Reading side-chain replacements in a nanobody against an ABM domain protein

The target is an ABM domain-containing protein from Actinomycetes, possibly just one domain of it. Its sequence is: MFSLVVQMEVQPERRDEFLAGMAANAEASVRDEPGCLRFDVCSVEGDDNRFVLYELYTDAAAFAAHKAAPHFARWRTVAEQVLVAQVNTPGQLLVTHTAEESA

The binder is a 122-residue nanobody, starting from this sequence: EVQLVESGGGLVQPGGSLTLSCAASGFTDDYDSMAWYRQAPGKKRELVAGIGYSGSAKYMDSVKGRFTISRDNAKNSVYLQMNSLRAEDTAVYYCARGNVYNFDRESNWGSWGQGTLVTVSS

Here is the predicted structure of the unmutated complex.
Amino acid sequence: MFSLVVQMEVQPERRDEFLAGMAANAEASVRDEPGCLRFDVCSVEGDDNRFVLYELYTDAAAFAAHKAAPHFARWRTVAEQVLVAQVNTPGQLLVTHTAEESA
Amino acid sequence: EVQLVESGGGLVQPGGSLTLSCAASGFTDDYDSMAWYRQAPGKKRELVAGIGYSGSAKYMDSVKGRFTISRDNAKNSVYLQMNSLRAEDTAVYYCARGNVYNFDRESNWGSWGQGTLVTVSS
């Protein structure tokens, strides 16, 4: 499975706009992309204007499909207005454990 | 690794024109921003122009109306058309690429070219 960790720095005055756009992108990614398995958006303790994303895709082709999706293009337009910078760290999921939710 | 190669620099008279090109090789992200910086002798490197994924461009004040930045994603390239060149435009010009949206933060760029010299002299 293809993993992506994203670190984002946001313009302080555009933080609410960032959160709205990112939440919409995260929701649409999981809803509309069969190959998007996880899309988490996390705050950073001690820094209101930094965020970490954890994204998981079935493979590199699924990640390519994510970048071709209309909700991603809409997100990138918002990102150009609200971000200072981002750093992408692609990888592979080697080990995962999820607590049982049905118990 | 992404490598950036600048070209198009040279000697030109005041009032002349040059086009700088920067080609990326290796893995690239089409959503990256790209920029041109310059460094004159004895000066700090400064932003000349930047261009985002959407094609939105930013210019330093002294080049507005004279320089145009553009990008061609199919060729992984960024260009700087420089018109009405002046002696103060003499510098080494560097290409930069990365997920940077506030172009004033030089330290956030992920990749830099090695530079191309532009000399404006009579």

Numbering runs sequentially along each chain and follows no antibody scheme. The target's site combines helix residues Lys67, Phe72, Arg76, Ala79 and Glu80, loop residue Leu83, and strand residues Glu9, Val84, Ala85, Gln86 and Asn88. The binder's CDR1 and CDR2 loops meet the helical part, while CDR3 runs alongside a strand. Every structure here, and every gain, loss or tie in binding, is a computed estimate rather than a measurement.

Consider Lys58Phe + Val100Thr, which is predicted to worsen binding relative to the start. Lys58 has no stable contact with the target, and Val100 only grazes target Val84 and Ala85. The mutant cannot be placed reliably, and those sparse contacts do not explain why.

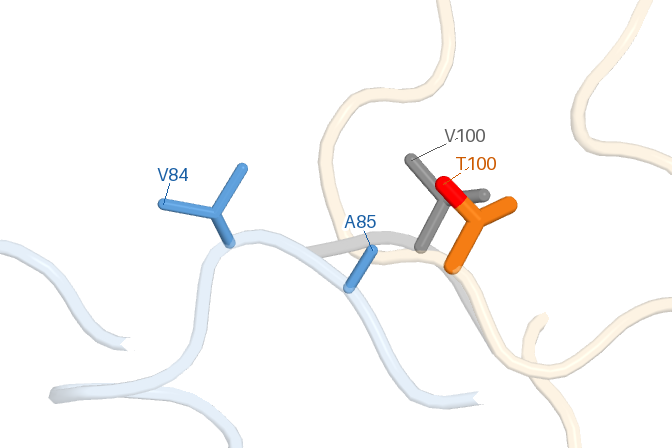
Val100Thr near target Val84 and Ala85, with the old side chain gray, the new one orange and target residues blue. Dashes in these pictures mark polar contacts in a single prediction; the description keeps to bonds found in a majority of the models.

The Gly52Leu mutant is also built from the start, and is predicted to be much the stronger binder. Gly52 in CDR2 hardly reaches target Glu80, whereas leucine rests against it, probably filling space that glycine leaves empty. Even a charged residue like glutamate offers carbon atoms to pack against. Binder Tyr101 also gains packing with target Arg76 and a hydrogen bond to target Gln86. This becomes the running best.

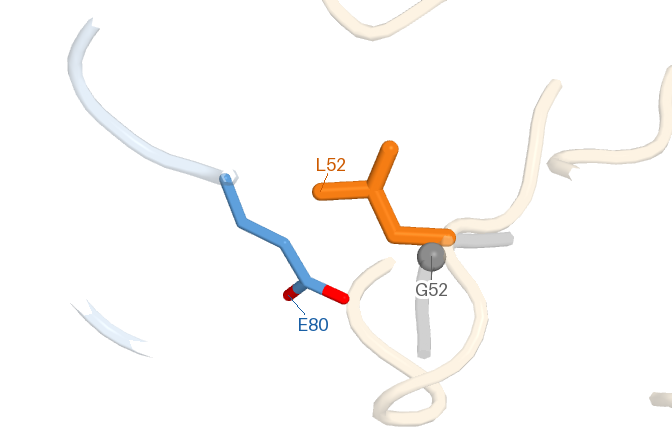
Gly52Leu beside target Glu80.

The Leu52Asn + Val100Trp + Tyr101Glu form is expected to grip far less tightly, and has no dependable pose. In the running best, Tyr101 hydrogen-bonds to target Arg76 and Gln86 and lies across target Glu80, Leu83, Val84 and Ala85. Glutamate would trade that ring for a negative charge near an acid, a plausible cost, though the other replacements may contribute.

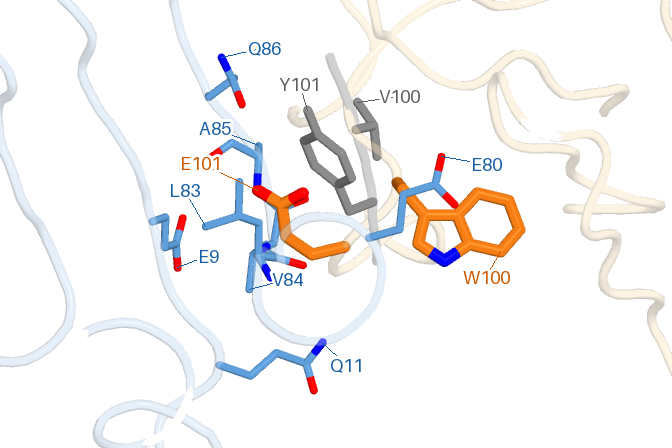
Tyr101Glu and Val100Trp, overlaid on the earlier pose, near target Glu80, Leu83, Val84 and Gln86.

Consider Asp29Leu + Leu52Asp, which is computed to worsen binding greatly. No trustworthy pose emerges. A leucine side chain cannot reproduce the hydrogen bond from Asp29 to target Asn88, and aspartate at 52 may repel target Glu80.

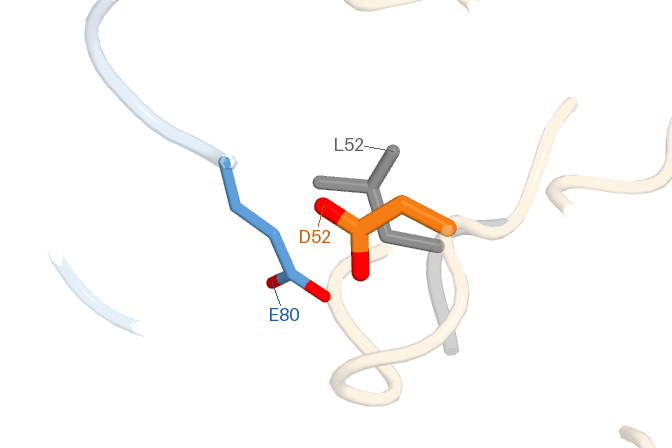
Leu52Asp, overlaid on the earlier pose, beside target Glu80.

Built from the running best, Ser54Arg + Asn99Tyr + Tyr101Ala is predicted to be a far weaker binder. Its placement is uncertain. It removes the serine that hydrogen-bonds to target Glu80, enlarges the residue lying on target Gln86 and strips away the Tyr101 ring, so the loss may have several sources.

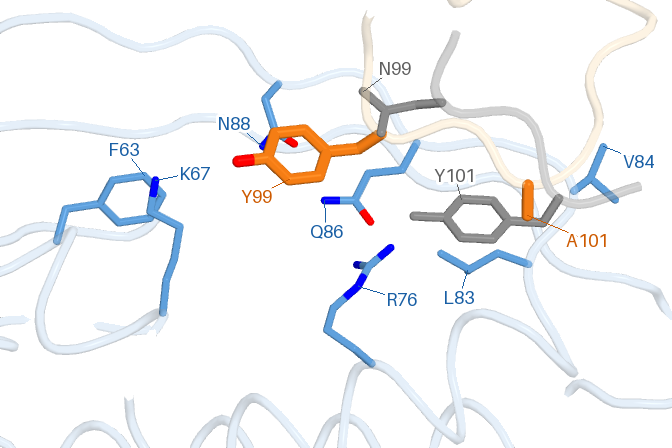
Tyr101Ala and Asn99Tyr among target Arg76, Leu83, Val84 and Gln86.

The Tyr101Val form is modelled as gripping far less tightly. Valine still touches target Leu83 and Val84 but makes none of tyrosine's hydrogen bonds. The binder shifts, and its Asn102 loses backbone pairing with target Val84. A small hydrophobic side chain seems unable to span helix and strand as tyrosine does.

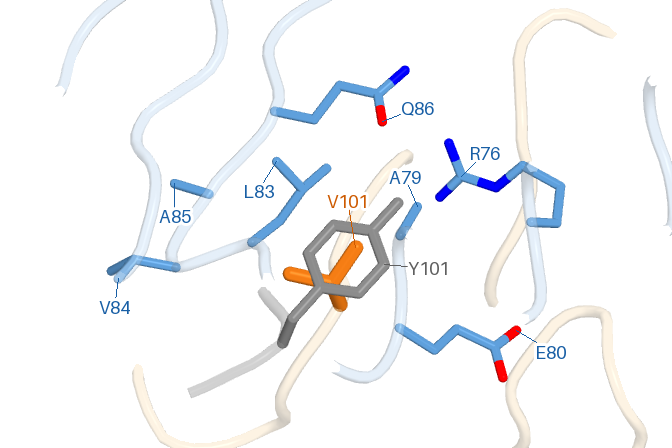
Tyr101Val facing target Arg76, Glu80, Leu83 and Val84.

Consider Tyr31Phe + Leu52Phe, which is predicted to worsen binding. Phe31 keeps tyrosine's packing with target Phe72 and Arg76, adds target Lys67 and makes a backbone hydrogen bond to that arginine. Phe52 meets target Glu80 as leucine does. These contacts offer no clear reason for the decline.

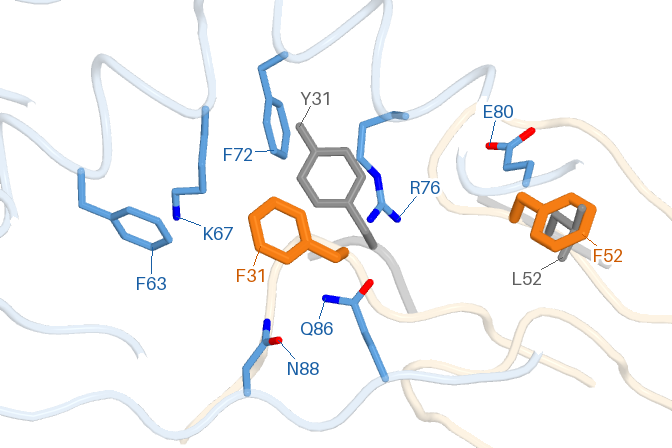
Tyr31Phe and Leu52Phe with target Lys67, Phe72, Arg76 and Glu80.

The Leu52Phe + Val100Leu mutant is computed to be much weaker than the running best. It lacks a reliable pose. Both side chains grow, one beside target Glu80 and the other near target Val84 and Ala85, so crowding is possible, but neither replacement is tested alone.

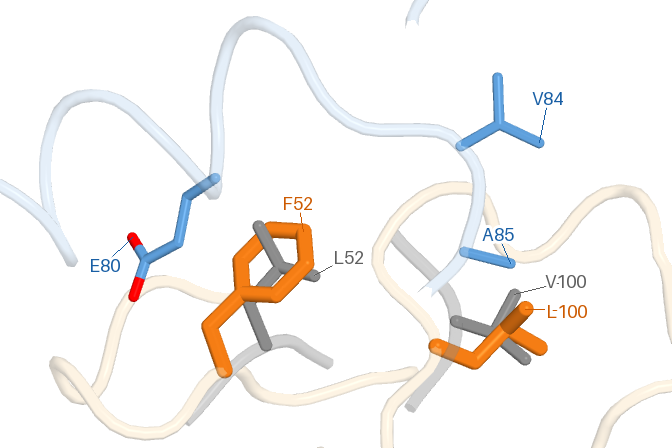
Val100Leu and Leu52Phe near target Glu80, Val84 and Ala85.

The Asn99Tyr + Asn108Leu form is expected to grip more tightly. Tyr99 preserves the backbone pairing and packing with target Gln86. Asn108 rests on target Ala85, while leucine only brushes it and target Val87. Elsewhere, binder Asp29 and Asp32 gain salt bridges to target Lys67 and Arg76 respectively, although Tyr31 loses its packing and Tyr101 its hydrogen bond to that arginine. The benefit may therefore be indirect. Both replacements enter the running best.

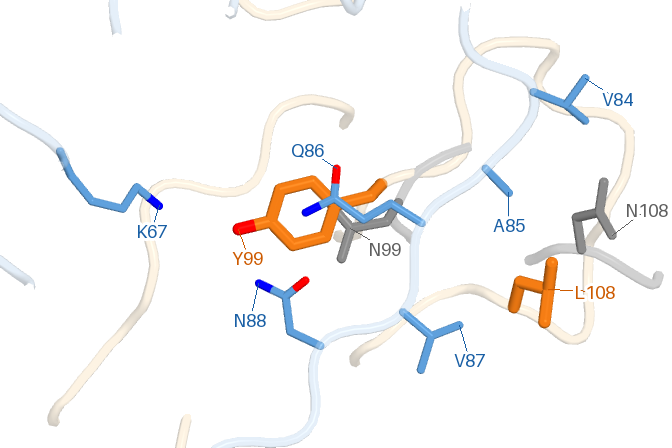
Asn99Tyr and Asn108Leu along target Ala85, Gln86 and Val87.

Consider Asp104Tyr, which is predicted to leave binding about the same. Neither side chain holds a contact with the target, which probably explains the tolerance. Some contacts around target Arg76 rearrange without net benefit, and the running best keeps Asp104.

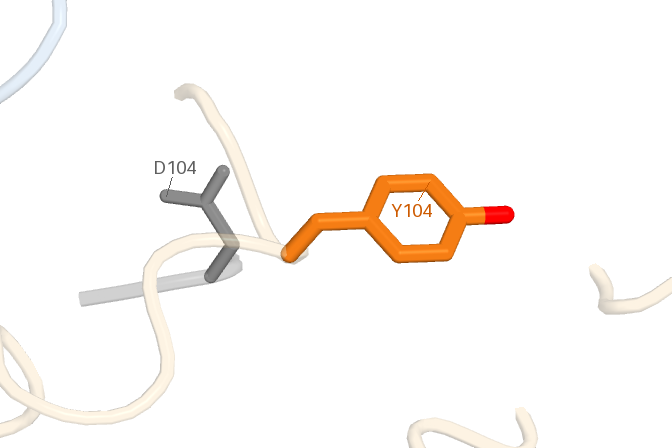
Asp104Tyr, with no target residue near enough to draw.

Made from the running best, Tyr99Asp + Val100Thr + Tyr101Phe is modelled as a far weaker binder. Asp99 gains a salt bridge to target Arg76 but gives up backbone pairing with target Gln86, and binder Asp32 loses its own bridge to that arginine. Phe101 lacks tyrosine's packing against target Val84 and Ala85. The new charge pair apparently cannot offset these losses.

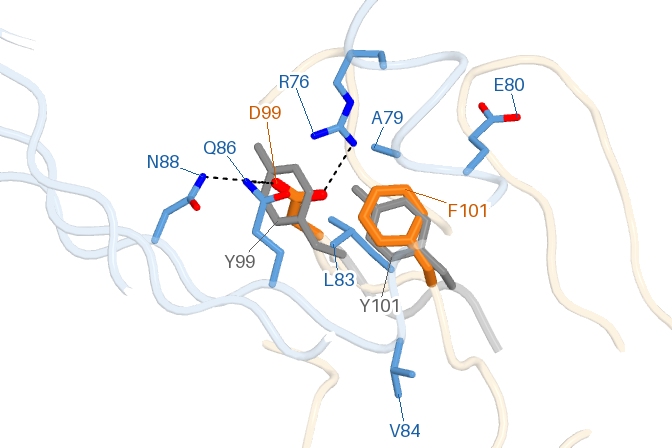
Tyr101Phe and Tyr99Asp near target Arg76, Glu80, Val84 and Gln86.

The Tyr31Phe + Tyr99Asn + Ser107Glu form is predicted to grip more tightly. Where Tyr31 has no lasting contact, Phe31 settles against target Lys67, Phe72 and Arg76, whose ring and long carbon chains plausibly suit a nonpolar aromatic. The restored Asn99 keeps the pairing with target Gln86, and position 107 stays unengaged. Binder Tyr101 regains its hydrogen bond to target Arg76 and binder Asn102 its pairing with target Val84, while the Asp29 and Asp32 salt bridges disappear. All three replacements carry forward, with their separate shares unknown.

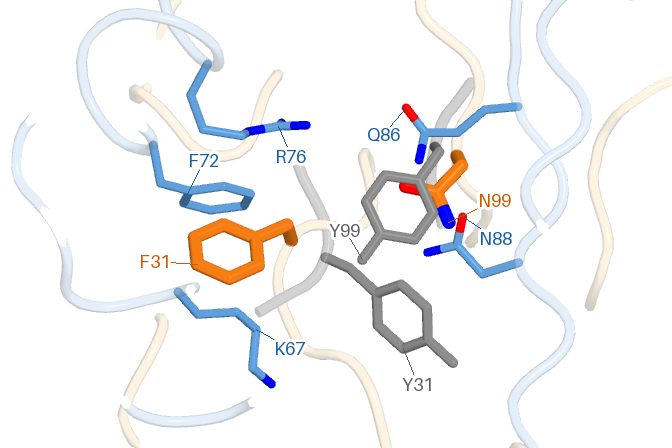
Tyr99Asn and Tyr31Phe with target Lys67, Phe72, Arg76 and Gln86.

Consider Asp29Ser + Leu52Ile + Tyr101Pro, which is expected to worsen binding sharply. The complex cannot be modelled with confidence. Proline lacks both tyrosine's aromatic ring and a backbone NH, so it may disrupt pairing with target Val84. The other replacements alter residues that contact target Asn88 and Glu80.

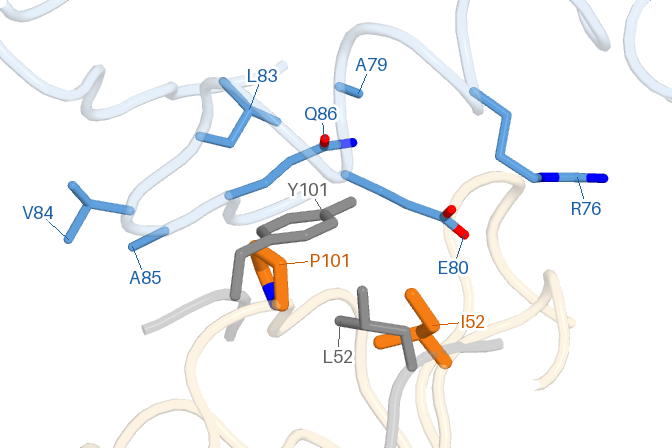
Tyr101Pro and Leu52Ile near target Arg76, Glu80 and Val84.

The Arg105Ser mutant is predicted to be weaker than the running best. Arginine forms a salt bridge with target Glu9 and leans on target Val84, while serine does neither. Length and positive charge both seem useful here.

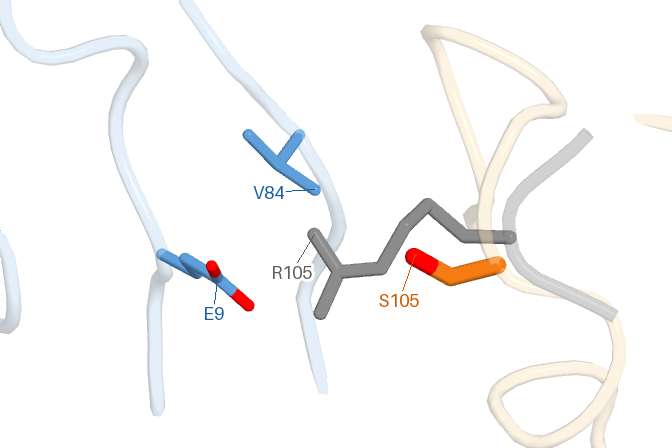
Arg105Ser opposite target Glu9 and Val84.

The Tyr101Val form of the current running best is computed to grip far less tightly. This time valine retains backbone pairing with target Val84 and touches target Glu80 and Leu83, but the hydrogen bonds to target Arg76 and Gln86 vanish again. This suggests that backbone pairing cannot stand in for the tyrosine side chain.

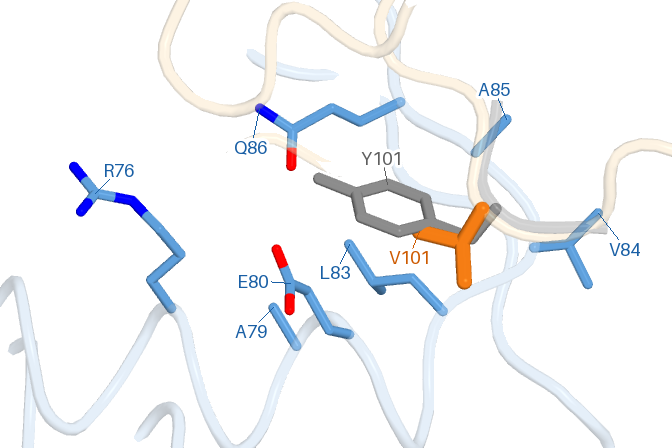
Tyr101Val among target Arg76, Glu80, Leu83 and Gln86.

Consider Tyr53Ile + Ser54Thr + Tyr101Gln, which is predicted to worsen binding greatly and yields no convincing pose. Tyr53 only skims target Glu80, but Ser54 hydrogen-bonds to it, and threonine's extra methyl could disturb that geometry. Glutamine at 101 can form hydrogen bonds, yet probably cannot replace a broad ring.

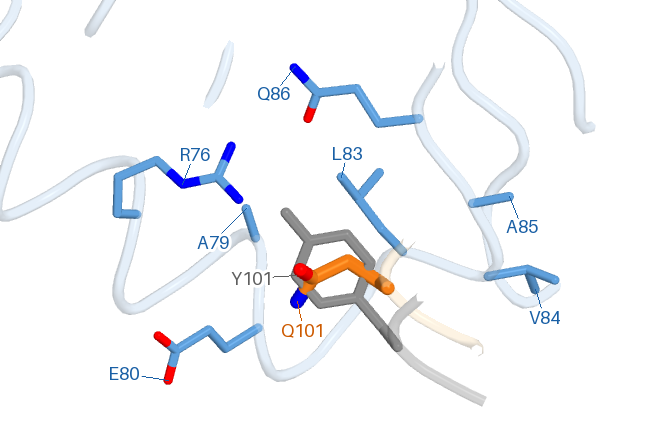
Tyr101Gln near target Arg76, Glu80, Val84 and Gln86.

Built from the running best, Phe31Tyr + Leu52Ile + Asn99Asp is expected to be much the weaker binder. Tyr31 lacks phenylalanine's contact with target Lys67, while Ile52 and Asp99 keep their predecessors' partners. Part of the cost may fall on neighbors: Ser54 loses its backbone hydrogen bond to target Glu80, and Tyr101 its packing with target Ala85 and hydrogen bond to target Gln86.

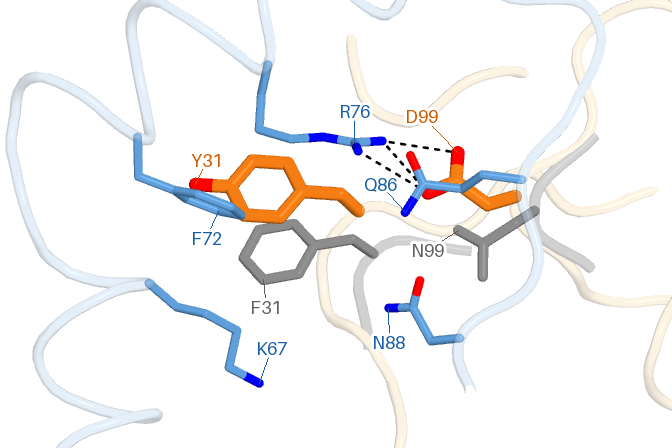
Phe31Tyr and Asn99Asp with target Lys67, Phe72, Arg76 and Gln86.

The Ser54Asp + Asn99Asp form is predicted to grip far less tightly, and its position on the target is unresolved. Aspartate at 54 puts a negative charge where serine hydrogen-bonds to target Glu80, making repulsion a reasonable guess. The new acid beside target Gln86 may also matter.

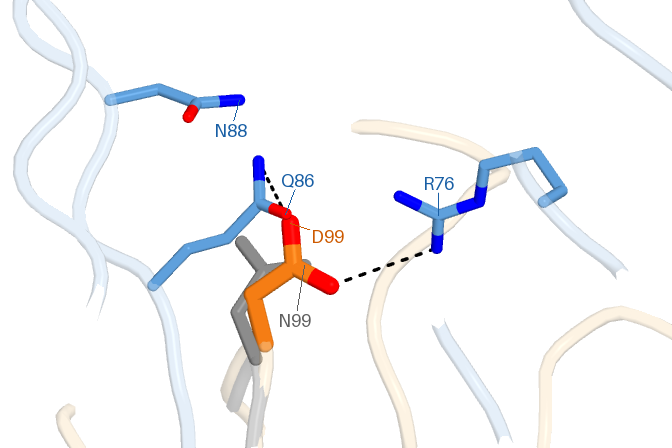
Asn99Asp near target Arg76, Gln86 and Asn88.

Consider Leu52Arg + Tyr53Leu + Val100Met, which is computed to worsen binding severely. Arg52 lies against target Glu80 without forming a salt bridge, Leu53 reaches target Arg76, and Met100 remains peripheral. Meanwhile, binder Asp29, Tyr101 and Asn102 lose hydrogen bonds to target Asn88, Arg76 and Val84 respectively, which may account for the drop.

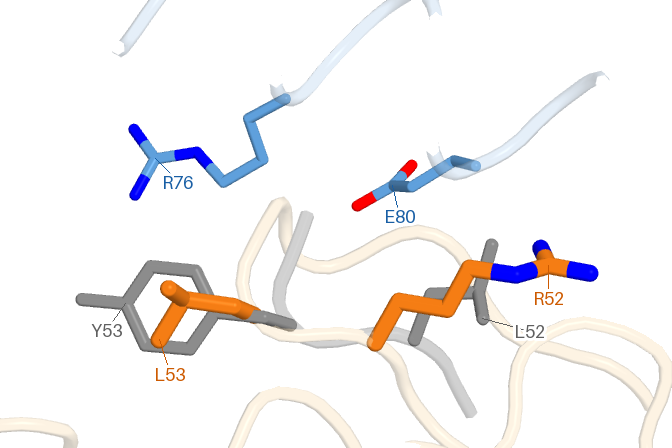
Tyr53Leu and Leu52Arg beside target Arg76 and Glu80.

The best design overall carries Tyr31Phe + Gly52Leu + Ser107Glu + Asn108Leu. It is predicted to bind far better than the start, with moderate confidence in its modelled interface. Its sequence is: EVQLVESGGGLVQPGGSLTLSCAASGFTDDFDSMAWYRQAPGKKRELVAGILYSGSAKYMDSVKGRFTISRDNAKNSVYLQMNSLRAEDTAVYYCARGNVYNFDREELWGSWGQGTLVTVSS

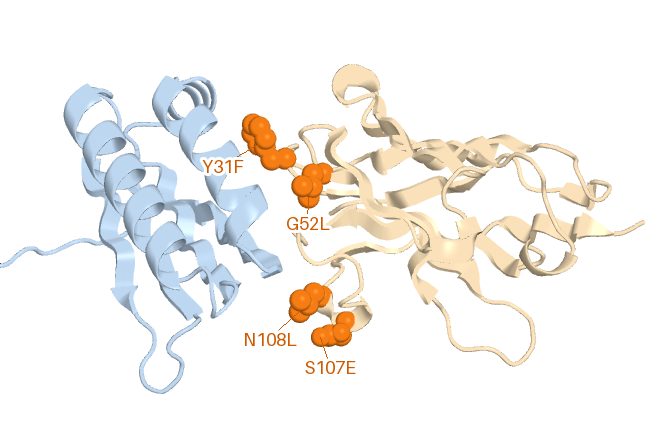
The whole final complex, with the target pale blue, the binder pale orange and side chains that differ from the start as orange spheres.

For this target, the predictions favor a CDR3 whose backbone pairs with target Val84 and Gln86 through binder positions 99, 101 and 102. Tyrosine is preferred at 101, apparently because it both packs and hydrogen-bonds across helix and strand, and a long, positive arginine at 105 reaches target Glu9. Around target Glu80, they favor leucine over glycine at 52, alongside a small hydrogen-bonding serine at 54. A nonpolar ring at 31 against target Lys67, Phe72 and Arg76, aspartate at 29 by target Asn88, and leucine at 108 by target Ala85 are supported only by combined replacements.

The predictions argue most clearly against shrinking binder Tyr101 or Arg105. Acids at 52, 54 or 99, and any replacement of Val100, appear only in mutants with poorer predicted binding, though always alongside other changes. Overall, they favor adding snug packing while keeping the hydrogen bonds to the target's strand intact.